The target was the VHS domain of the class E vacuolar protein-sorting machinery protein HSE1 from Chaetomium globosum.

Target sequence: ATDENQTSEDWGAIMEICDRVAGDANGPKESVASLIKRLAHRNANVQLYTLEVANALSQNCGKNMHRELSSRAFTDALLKLANDRNTHTQVKAKILERMKDWSDMFKSDPDLGIMYDAFYRLKQSNPTLQ

Starting minibinder sequence: NYLAALERAAATANAREIDEILDVLRRLIYGEPGFSDDTARLLRQLERDFRRLRRRGPLSREQARPLQRGLRYLIRLVAQDVRRIRQRRRDRN

Here is the predicted structure of the unmutated complex.
Amino acid sequence: ATDENQTSEDWGAIMEICDRVAGDANGPKESVASLIKRLAHRNANVQLYTLEVANALSQNCGKNMHRELSSRAFTDALLKLANDRNTHTQVKAKILERMKDWSDMFKSDPDLGIMYDAFYRLKQSNPTLQ
Amino acid sequence: NYLAALERAAATANAREIDEILDVLRRLIYGEPGFSDDTARLLRQLERDFRRLRRRGPLSREQARPLQRGLRYLIRLVAQDVRRIRQRRRDRN
């Protein structure tokens, strides 16, 4: 997670994180707090790994995780990072990709509308997606 | 759809089924451009882990579970990549 090198991560470690989050009723809320903290780390590789973990959580931890990802706290952190001129272009591109995917995934559920609203705002800042 | 059915099959896959699913996913991932490096990396990791375990004998239930979970995640990554690839094609038309 704090690893500067993407090639050192192991799918086993990511799945272990997913299992721990899914096995605890407070796991999703606590994981999002951790993701937000780690996105604030200024190392681009830490930010990219954090986005990979968030994606794995979204794919493996069900509706309880989706509710926490489609939250003001998490989406504000993503937008802040994406709109920061000091953020590496690779990180900005990954945030755009992930928010598009999550927006599409969550748009059929009216309780998960915050992610779609956040992605709409991101598209306004990045006109190539309009 | 096909990927959803494949994910359901992966959840309880035995050794032969794991091998078959990996082969299908390999052909999909390498059959066209546009799949992410993350997707290809996970495929290679799972193939390596599967081969290592099978060399030692039949897979136990405990050995199969992590592979089944990894396959399900890989299928979800493939689905994400397919959606992205299809969207890019539509946007060019």
């Amino acid at each position: 997670a704090t690893d500067e090198n993407q090639t050192s991560e192991d799918w086993g470690a990511i799945m272990e994180i997913c299992d721990r989050v899914a096995g605890d009723a407070n796991g999703p809320k606590e994981s999002v707090a951790s993701l937000i903290k780690r996105l604030a780390h200024r190392n681009a590789n830490v930010q990219l790994y954090t986005l990979e973990v968030a994606n794995a959580l979204s794919q493996n931890c069900g509706k309880n995780m989706h509710r926490e990802l489609s939250s003001r706290a998490f989406t504000d952190a993503l937008l802040k990072l994406a709109n920061d001129r000091n953020t590496h272009t690779q990180v900005k591109a990954k945030i755009l990709e992930r928010m598009k995917d999550w927006s599409d995934m969550f748009k059929s559920d009216p309780d998960l509308g915050i992610m779609y609203d956040a992605f709409y705002r991101l598209k306004q800042s990045n006109p190539t997606l309009q | 759809n096909y990927l959803a059915a494949l994910e359901r099959a992966a959840a309880t896959a035995n050794a032969r089924e794991i091998d078959e699913i990996l082969d299908v996913l390999r052909r999909l991932i390498y059959g066209e451009p546009g799949f992410s490096d993350d997707t290809a990396r996970l495929l290679r990791q799972l193939e390596r882990d599967f081969r290592r375990l099978r060399r030692r004998g039949p897979l136990s239930r405990e050995q199969a579970r992590p592979l089944q979970r990894g396959l399900r995640y890989l299928i979800r990554l493939v689905a994400q990549d397919v959606r992205r690839i299809r969207q890019r094609r539509r946007d060019r038309n």

Every structure and binding outcome described here was predicted by computation rather than measured.

The first trial put glutamate in place of the binder's Gln45, a helix 3 residue that lay against the target's Trp11 and hydrogen-bonded to its backbone. The substitution weakened predicted binding, and the starting design remained the current lead. The variant could not be placed reliably on the target, so its contacts were unknown. One possible reason was that glutamate, unlike glutamine, cannot donate a hydrogen bond and carries a charge that is costly to bury.

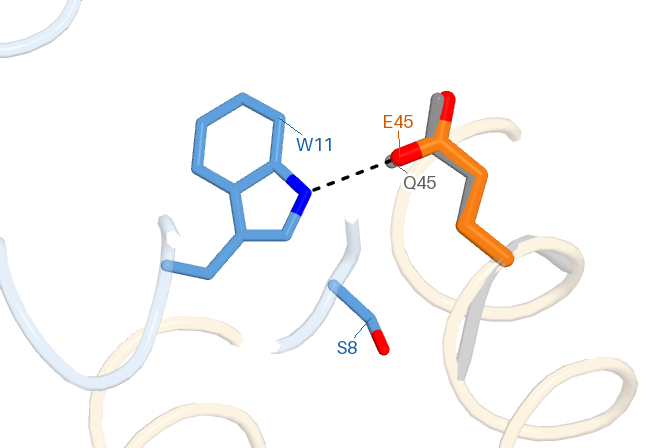
Glutamate (orange) in place of Gln45 (gray), with target Ser8 and Trp11 (blue) and the old binder overlaid on the new pose. Only one of the repeated predictions is pictured each time, with dashes for its possible hydrogen bonds; the discussion ignores those that don't recur across predictions.

The second trial tested methionine in place of Pro66, which sat in binder helix 4 and only grazed the target's Trp11. For predicted binding, this was highly beneficial, and the variant became the current lead. Met66 packed against Trp11, while binder Ser36 gained a hydrogen bond to target Glu97 and binder Arg84 lost its salt bridge to that residue. The long, nonpolar side chain probably covered the indole ring better, and removing a proline may also have steadied the helix.

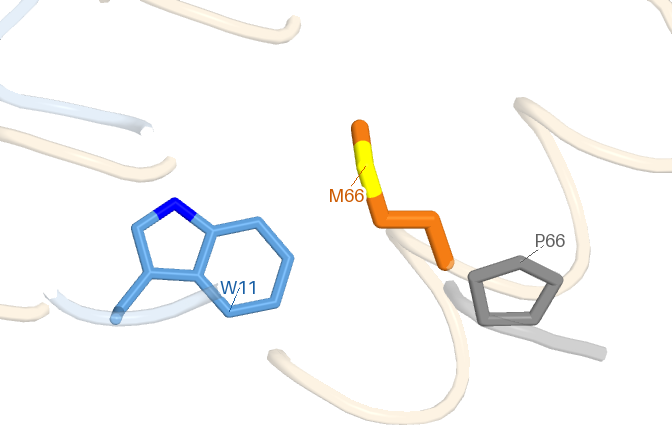
Methionine in place of Pro66, shown with target Trp11.

Next came glutamate in place of Asp91, a helix 4 residue with no lasting target contact. In silico, affinity improved slightly over the current lead, and the substitution was kept. Glu91 formed a salt bridge with target Lys100, probably because its extra methylene group brought the same negative charge within reach.

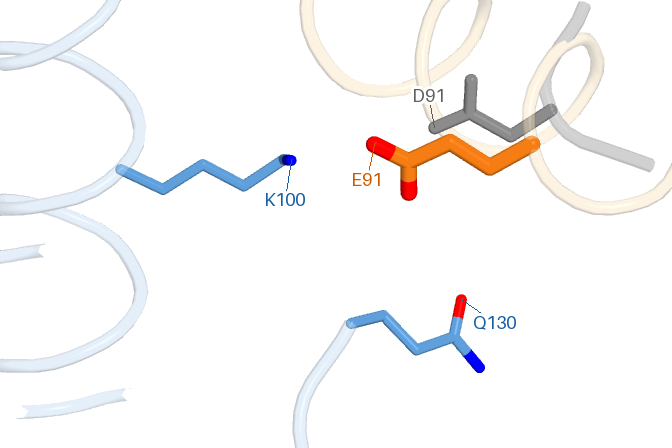
Glutamate in place of Asp91, shown with target Lys100 and Gln130.

The fourth trial combined arginine in place of Ser36, phenylalanine in place of Leu46, leucine in place of Met66 and methionine in place of Arg88. Ser36, in a binder loop, had hydrogen-bonded to target Lys94 and Glu97. Leu46 and Met66 had rested on target Trp11, and Arg88 had brushed target Gln130. The variant was expected to bind more weakly than the current lead and was set aside.

Arg36 paired with target Glu97 and Asp101 but came close to the positive charge of target Arg98. Phe46 and Leu66 still met Trp11, Met88 made no steady contact, and the binder shifted on the target. Repulsion or altered packing could have contributed, but no single substitution could be blamed.

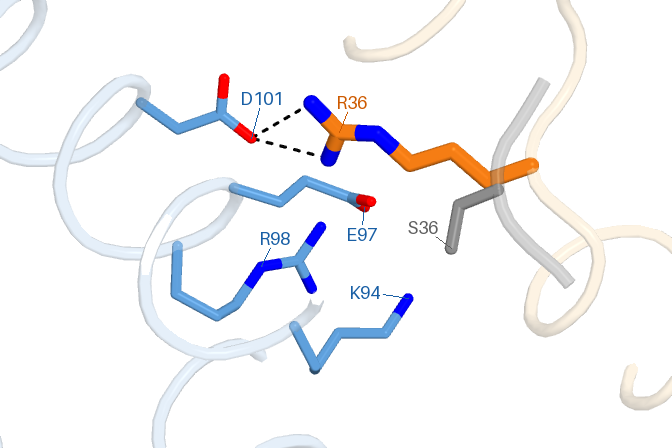
Arginine in place of Ser36, shown with target Lys94, Glu97, Arg98 and Asp101.

The fifth trial put alanine in place of Arg16, a helix 2 residue that did not engage the target. Predicted recognition of the target was essentially unchanged, and the current lead stayed as it was. Ala16 made no contact either. Although some contacts rearranged elsewhere, this position seemed to matter little to the interface.

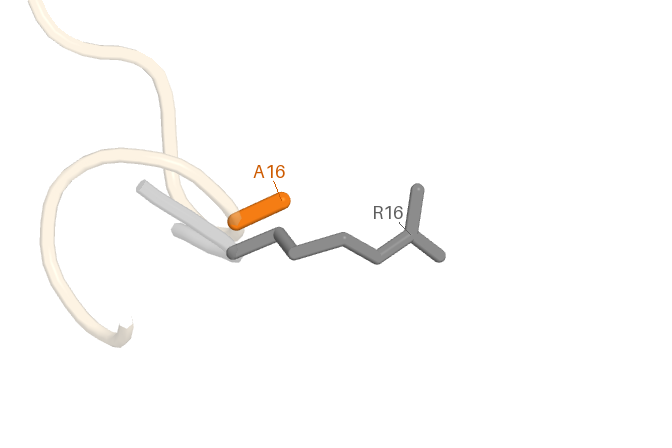
Alanine in place of Arg16, with no target residue near enough to be drawn.

The sixth trial tried histidine in place of Met66, which lay against target Trp11. The prediction was that binding went down, so methionine stayed. His66 still touched Trp11, but binder Ser36 lost its hydrogen bonds to target Lys94 and Glu97. Contact alone was apparently not enough: a rigid, polar imidazole probably suited the tryptophan less well than a flexible, nonpolar chain.

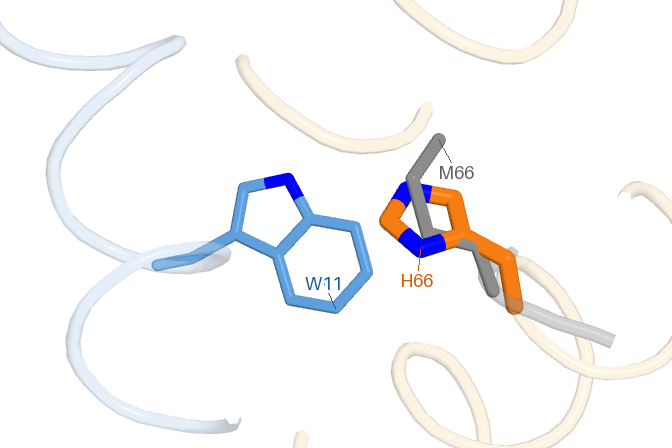
Histidine in place of Met66, shown with target Trp11.

The seventh trial put lysine in place of Ser36, the loop residue hydrogen-bonded to target Lys94 and Glu97. This weakened modelled binding and was not kept. Like arginine before it, Lys36 formed salt bridges with target Glu97 and Asp101 while approaching target Arg98. Binder Gln45 and Met66 also lost their packing on target Trp11. The new salt bridges probably could not repay the nearby repulsion and the poorer fit at the tryptophan.

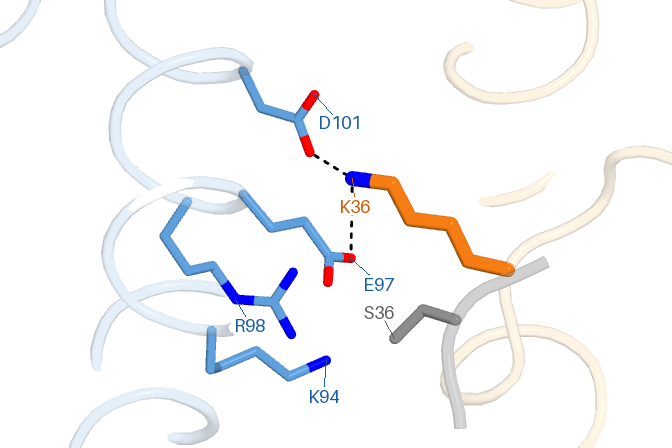
Lysine in place of Ser36, shown with target Lys94, Glu97, Arg98 and Asp101.

The eighth trial brought asparagine in place of Tyr2 in helix 1 and, in helix 4, glutamate in place of Gln63, valine in place of Ile75 and glutamate in place of Arg88. Only Arg88 had reached the target, with a glancing touch on its Gln130. For predicted binding, the combination was highly beneficial, and all four substitutions entered the current lead.

Glu88 lay against target Lys100 and formed a salt bridge with it, while the other three new residues made no steady contact. Binder Asp37 also gained a salt bridge to target Lys94. Reversing a positive charge near Lys100 was the most plausible explanation, although this trial did not isolate it.

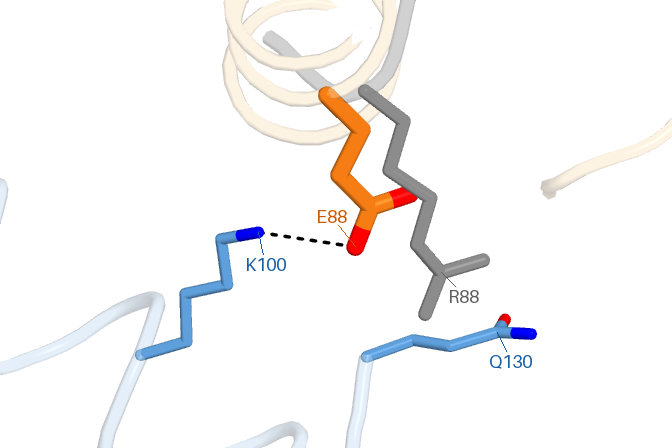
Glutamate in place of Arg88, shown with target Lys100 and Gln130.

The ninth trial put phenylalanine in place of Val24, glutamate in place of Gln45, arginine in place of Gln80 and arginine in place of Glu88. Val24, in helix 2, had no target partner. Gln45 had contacted target Asp10 and Trp11, Gln80 in helix 4 had contacted target Asn55 and Asp101, and Glu88 had paired with target Lys100. In silico, affinity declined sharply relative to the current lead, and the set was dropped.

Phe24 stayed clear of the target, and Glu45 kept its packing but lost the hydrogen bond to Asp10. Arg80 still bonded to Asn55 and gained a salt bridge to Asp101, but sat near target Arg98, while Arg88 let go of Lys100. Several charge mismatches may have added up.

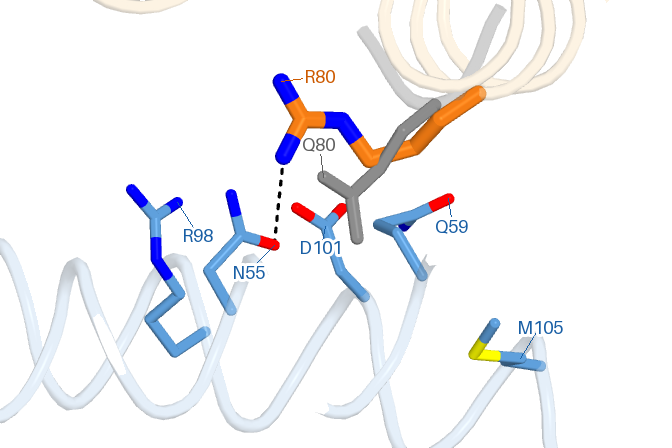
Arginine in place of Gln80, shown with target Asn55, Gln59, Arg98, Asp101 and Met105.

The tenth trial restored aspartate in place of Glu91, which had a salt bridge to target Lys100. The variant was expected to bind about as tightly as the current lead, and Glu91 stayed. Asp91 no longer reached the lysine. With binder Glu88 now engaging Lys100, a second acidic partner was perhaps dispensable.

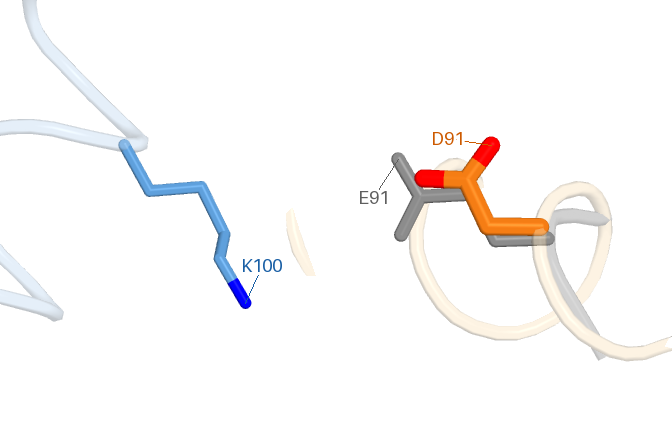
Aspartate in place of Glu91, shown with target Lys100.

The eleventh trial combined lysine in place of Arg41 in helix 3 with glutamine in place of Arg76, histidine in place of Leu77 and glutamine in place of Glu91 in helix 4. Arg41 had paired with target Glu52, and Glu91 with target Lys100. Arg76 had hydrogen-bonded to the target's Asn60 and Gln59 backbone, while Leu77 had skimmed target Asn55 and Gln59. Predicted recognition was far poorer, and none of these was carried forward.

The binder shifted and both salt bridges vanished, with Lys41 only brushing target Glu4. Gln76 kept the Asn60 bond and leaned on target Met15, and His77 hydrogen-bonded to Glu52. Losing the Arg41 pairing plausibly contributed, but the effects could not be separated.

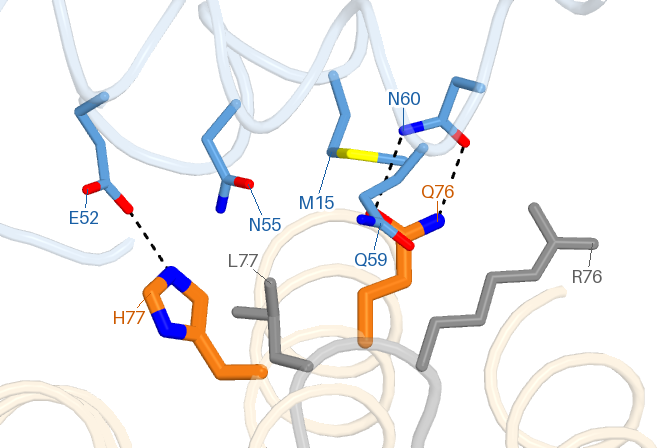
Glutamine in place of Arg76 and histidine in place of Leu77, shown with target Met15, Glu52, Asn55, Gln59 and Asn60.

The twelfth trial put glutamate in place of Ala9, methionine in place of Leu28, serine in place of Asp37 and aspartate in place of Glu91. The first two, in helices 1 and 2, had no steady target contact, whereas Asp37 in helix 3 paired with target Lys94, and Glu91 with target Lys100. The computed call was that binding stayed roughly flat, so the current lead was retained. Of the new residues, only Ser37 engaged the target, through a hydrogen bond to Lys94 that may have stood in for the salt bridge.

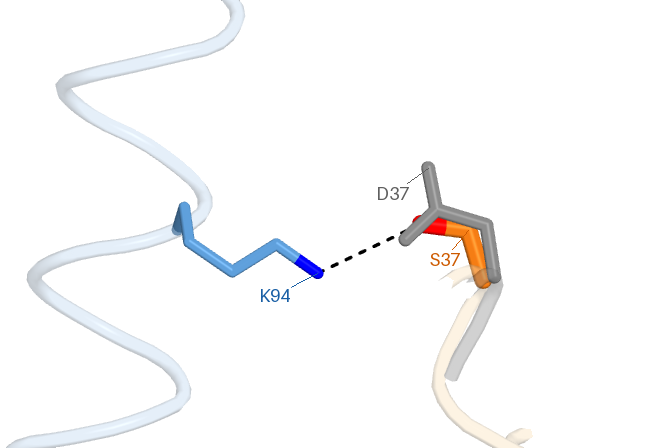
Serine in place of Asp37, shown with target Lys94.

The thirteenth trial tested lysine in place of Arg83, a helix 4 residue salt-bridged to target Asp104. This left predicted binding about as it was and was not adopted. Lys83 scarcely reached Asp104, suggesting that the original salt bridge contributed little or that new hydrogen bonds elsewhere made up for it.

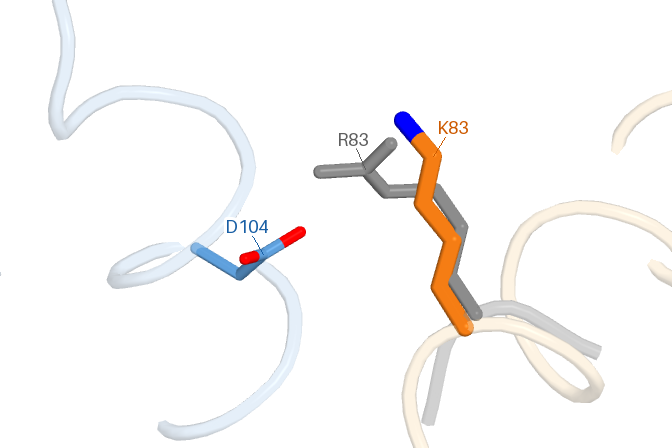
Lysine in place of Arg83, shown with target Asp104.

The fourteenth trial put arginine in place of Asp38, a helix 3 residue that formed salt bridges with target Lys94 and Arg98 while lying against the like-charged target Glu52. For predicted binding, this was severely detrimental, and Asp38 stayed. No reliable arrangement of the complex emerged, so new contacts could not be read. A long, positive side chain probably turned two attractions into repulsions, outweighing any relief near Glu52.

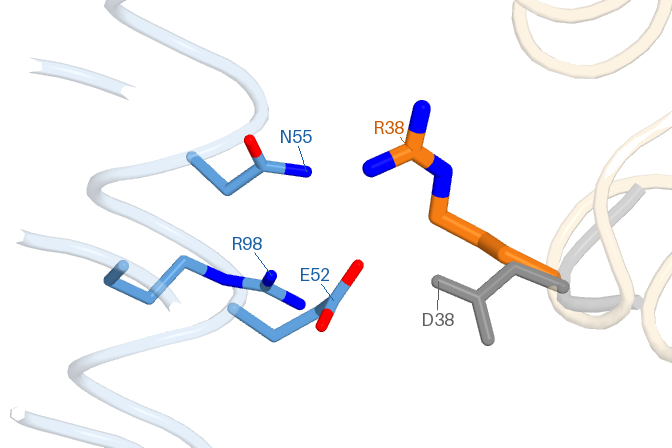
Arginine in place of Asp38, with target Glu52, Asn55 and Arg98 and the old binder overlaid on the new pose.

The fifteenth trial tried tyrosine in place of Arg41, the helix 3 partner of target Glu52. In silico, affinity fell far below that of the current lead, and the substitution was discarded. Tyr41 lost the salt bridge and only grazed target Thr7 and Asp10. As lysine had also missed Glu52 in the eleventh trial, the site seemed to favor arginine's reach and broad guanidinium group as well as its charge.

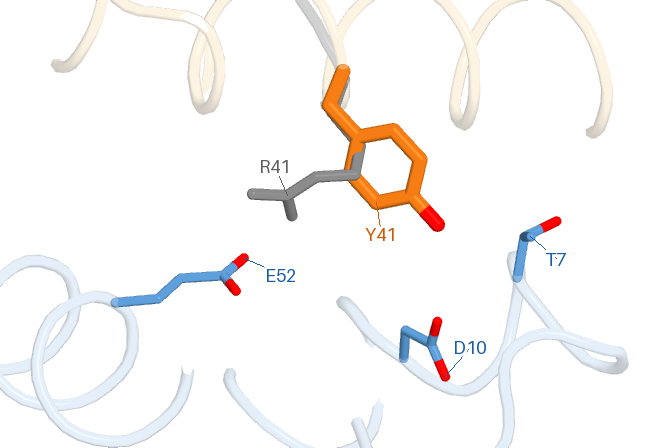
Tyrosine in place of Arg41, shown with target Thr7, Asp10 and Glu52.

The best design overall was the one from the eighth trial, carrying Asn2, Glu63, Met66, Val75, Glu88 and Glu91. It was predicted to bind far better than the starting design, with a confidently modelled interface.

Final sequence: NNLAALERAAATANAREIDEILDVLRRLIYGEPGFSDDTARLLRQLERDFRRLRRRGPLSREEARMLQRGLRYLVRLVAQDVRRIRQERRERN

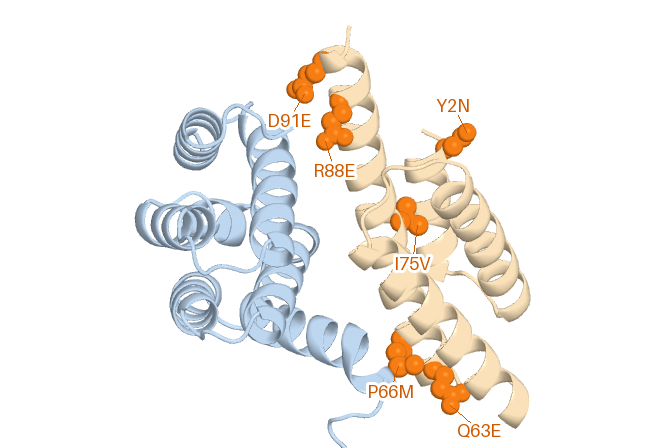
The final complex, with the target pale blue, the binder pale orange and side chains that differ from the start as orange spheres.

Taken together, the predictions favored a binder whose helices 3 and 4 surrounded the target's Trp11 with nonpolar Leu42, Leu46 and Met66 and an uncharged Gln45. They also favored closely matched charges: an acid at binder position 38 facing target Lys94 and Arg98, arginine at 41 facing target Glu52, and an acid within reach of target Lys100 from 88 or 91. At loop position 36, small, polar serine fared better than a long, basic residue. Binder Arg69, Tyr73, Arg76, Gln80 and Arg84 completed the main interface, although none was tested alone, while positions 37, 83 and 91 tolerated modest changes.

The predictions disfavored proline or histidine at binder position 66, glutamate at 45, tyrosine at 41 and added positive charge near the target's Arg98, even where that charge brought new salt bridges.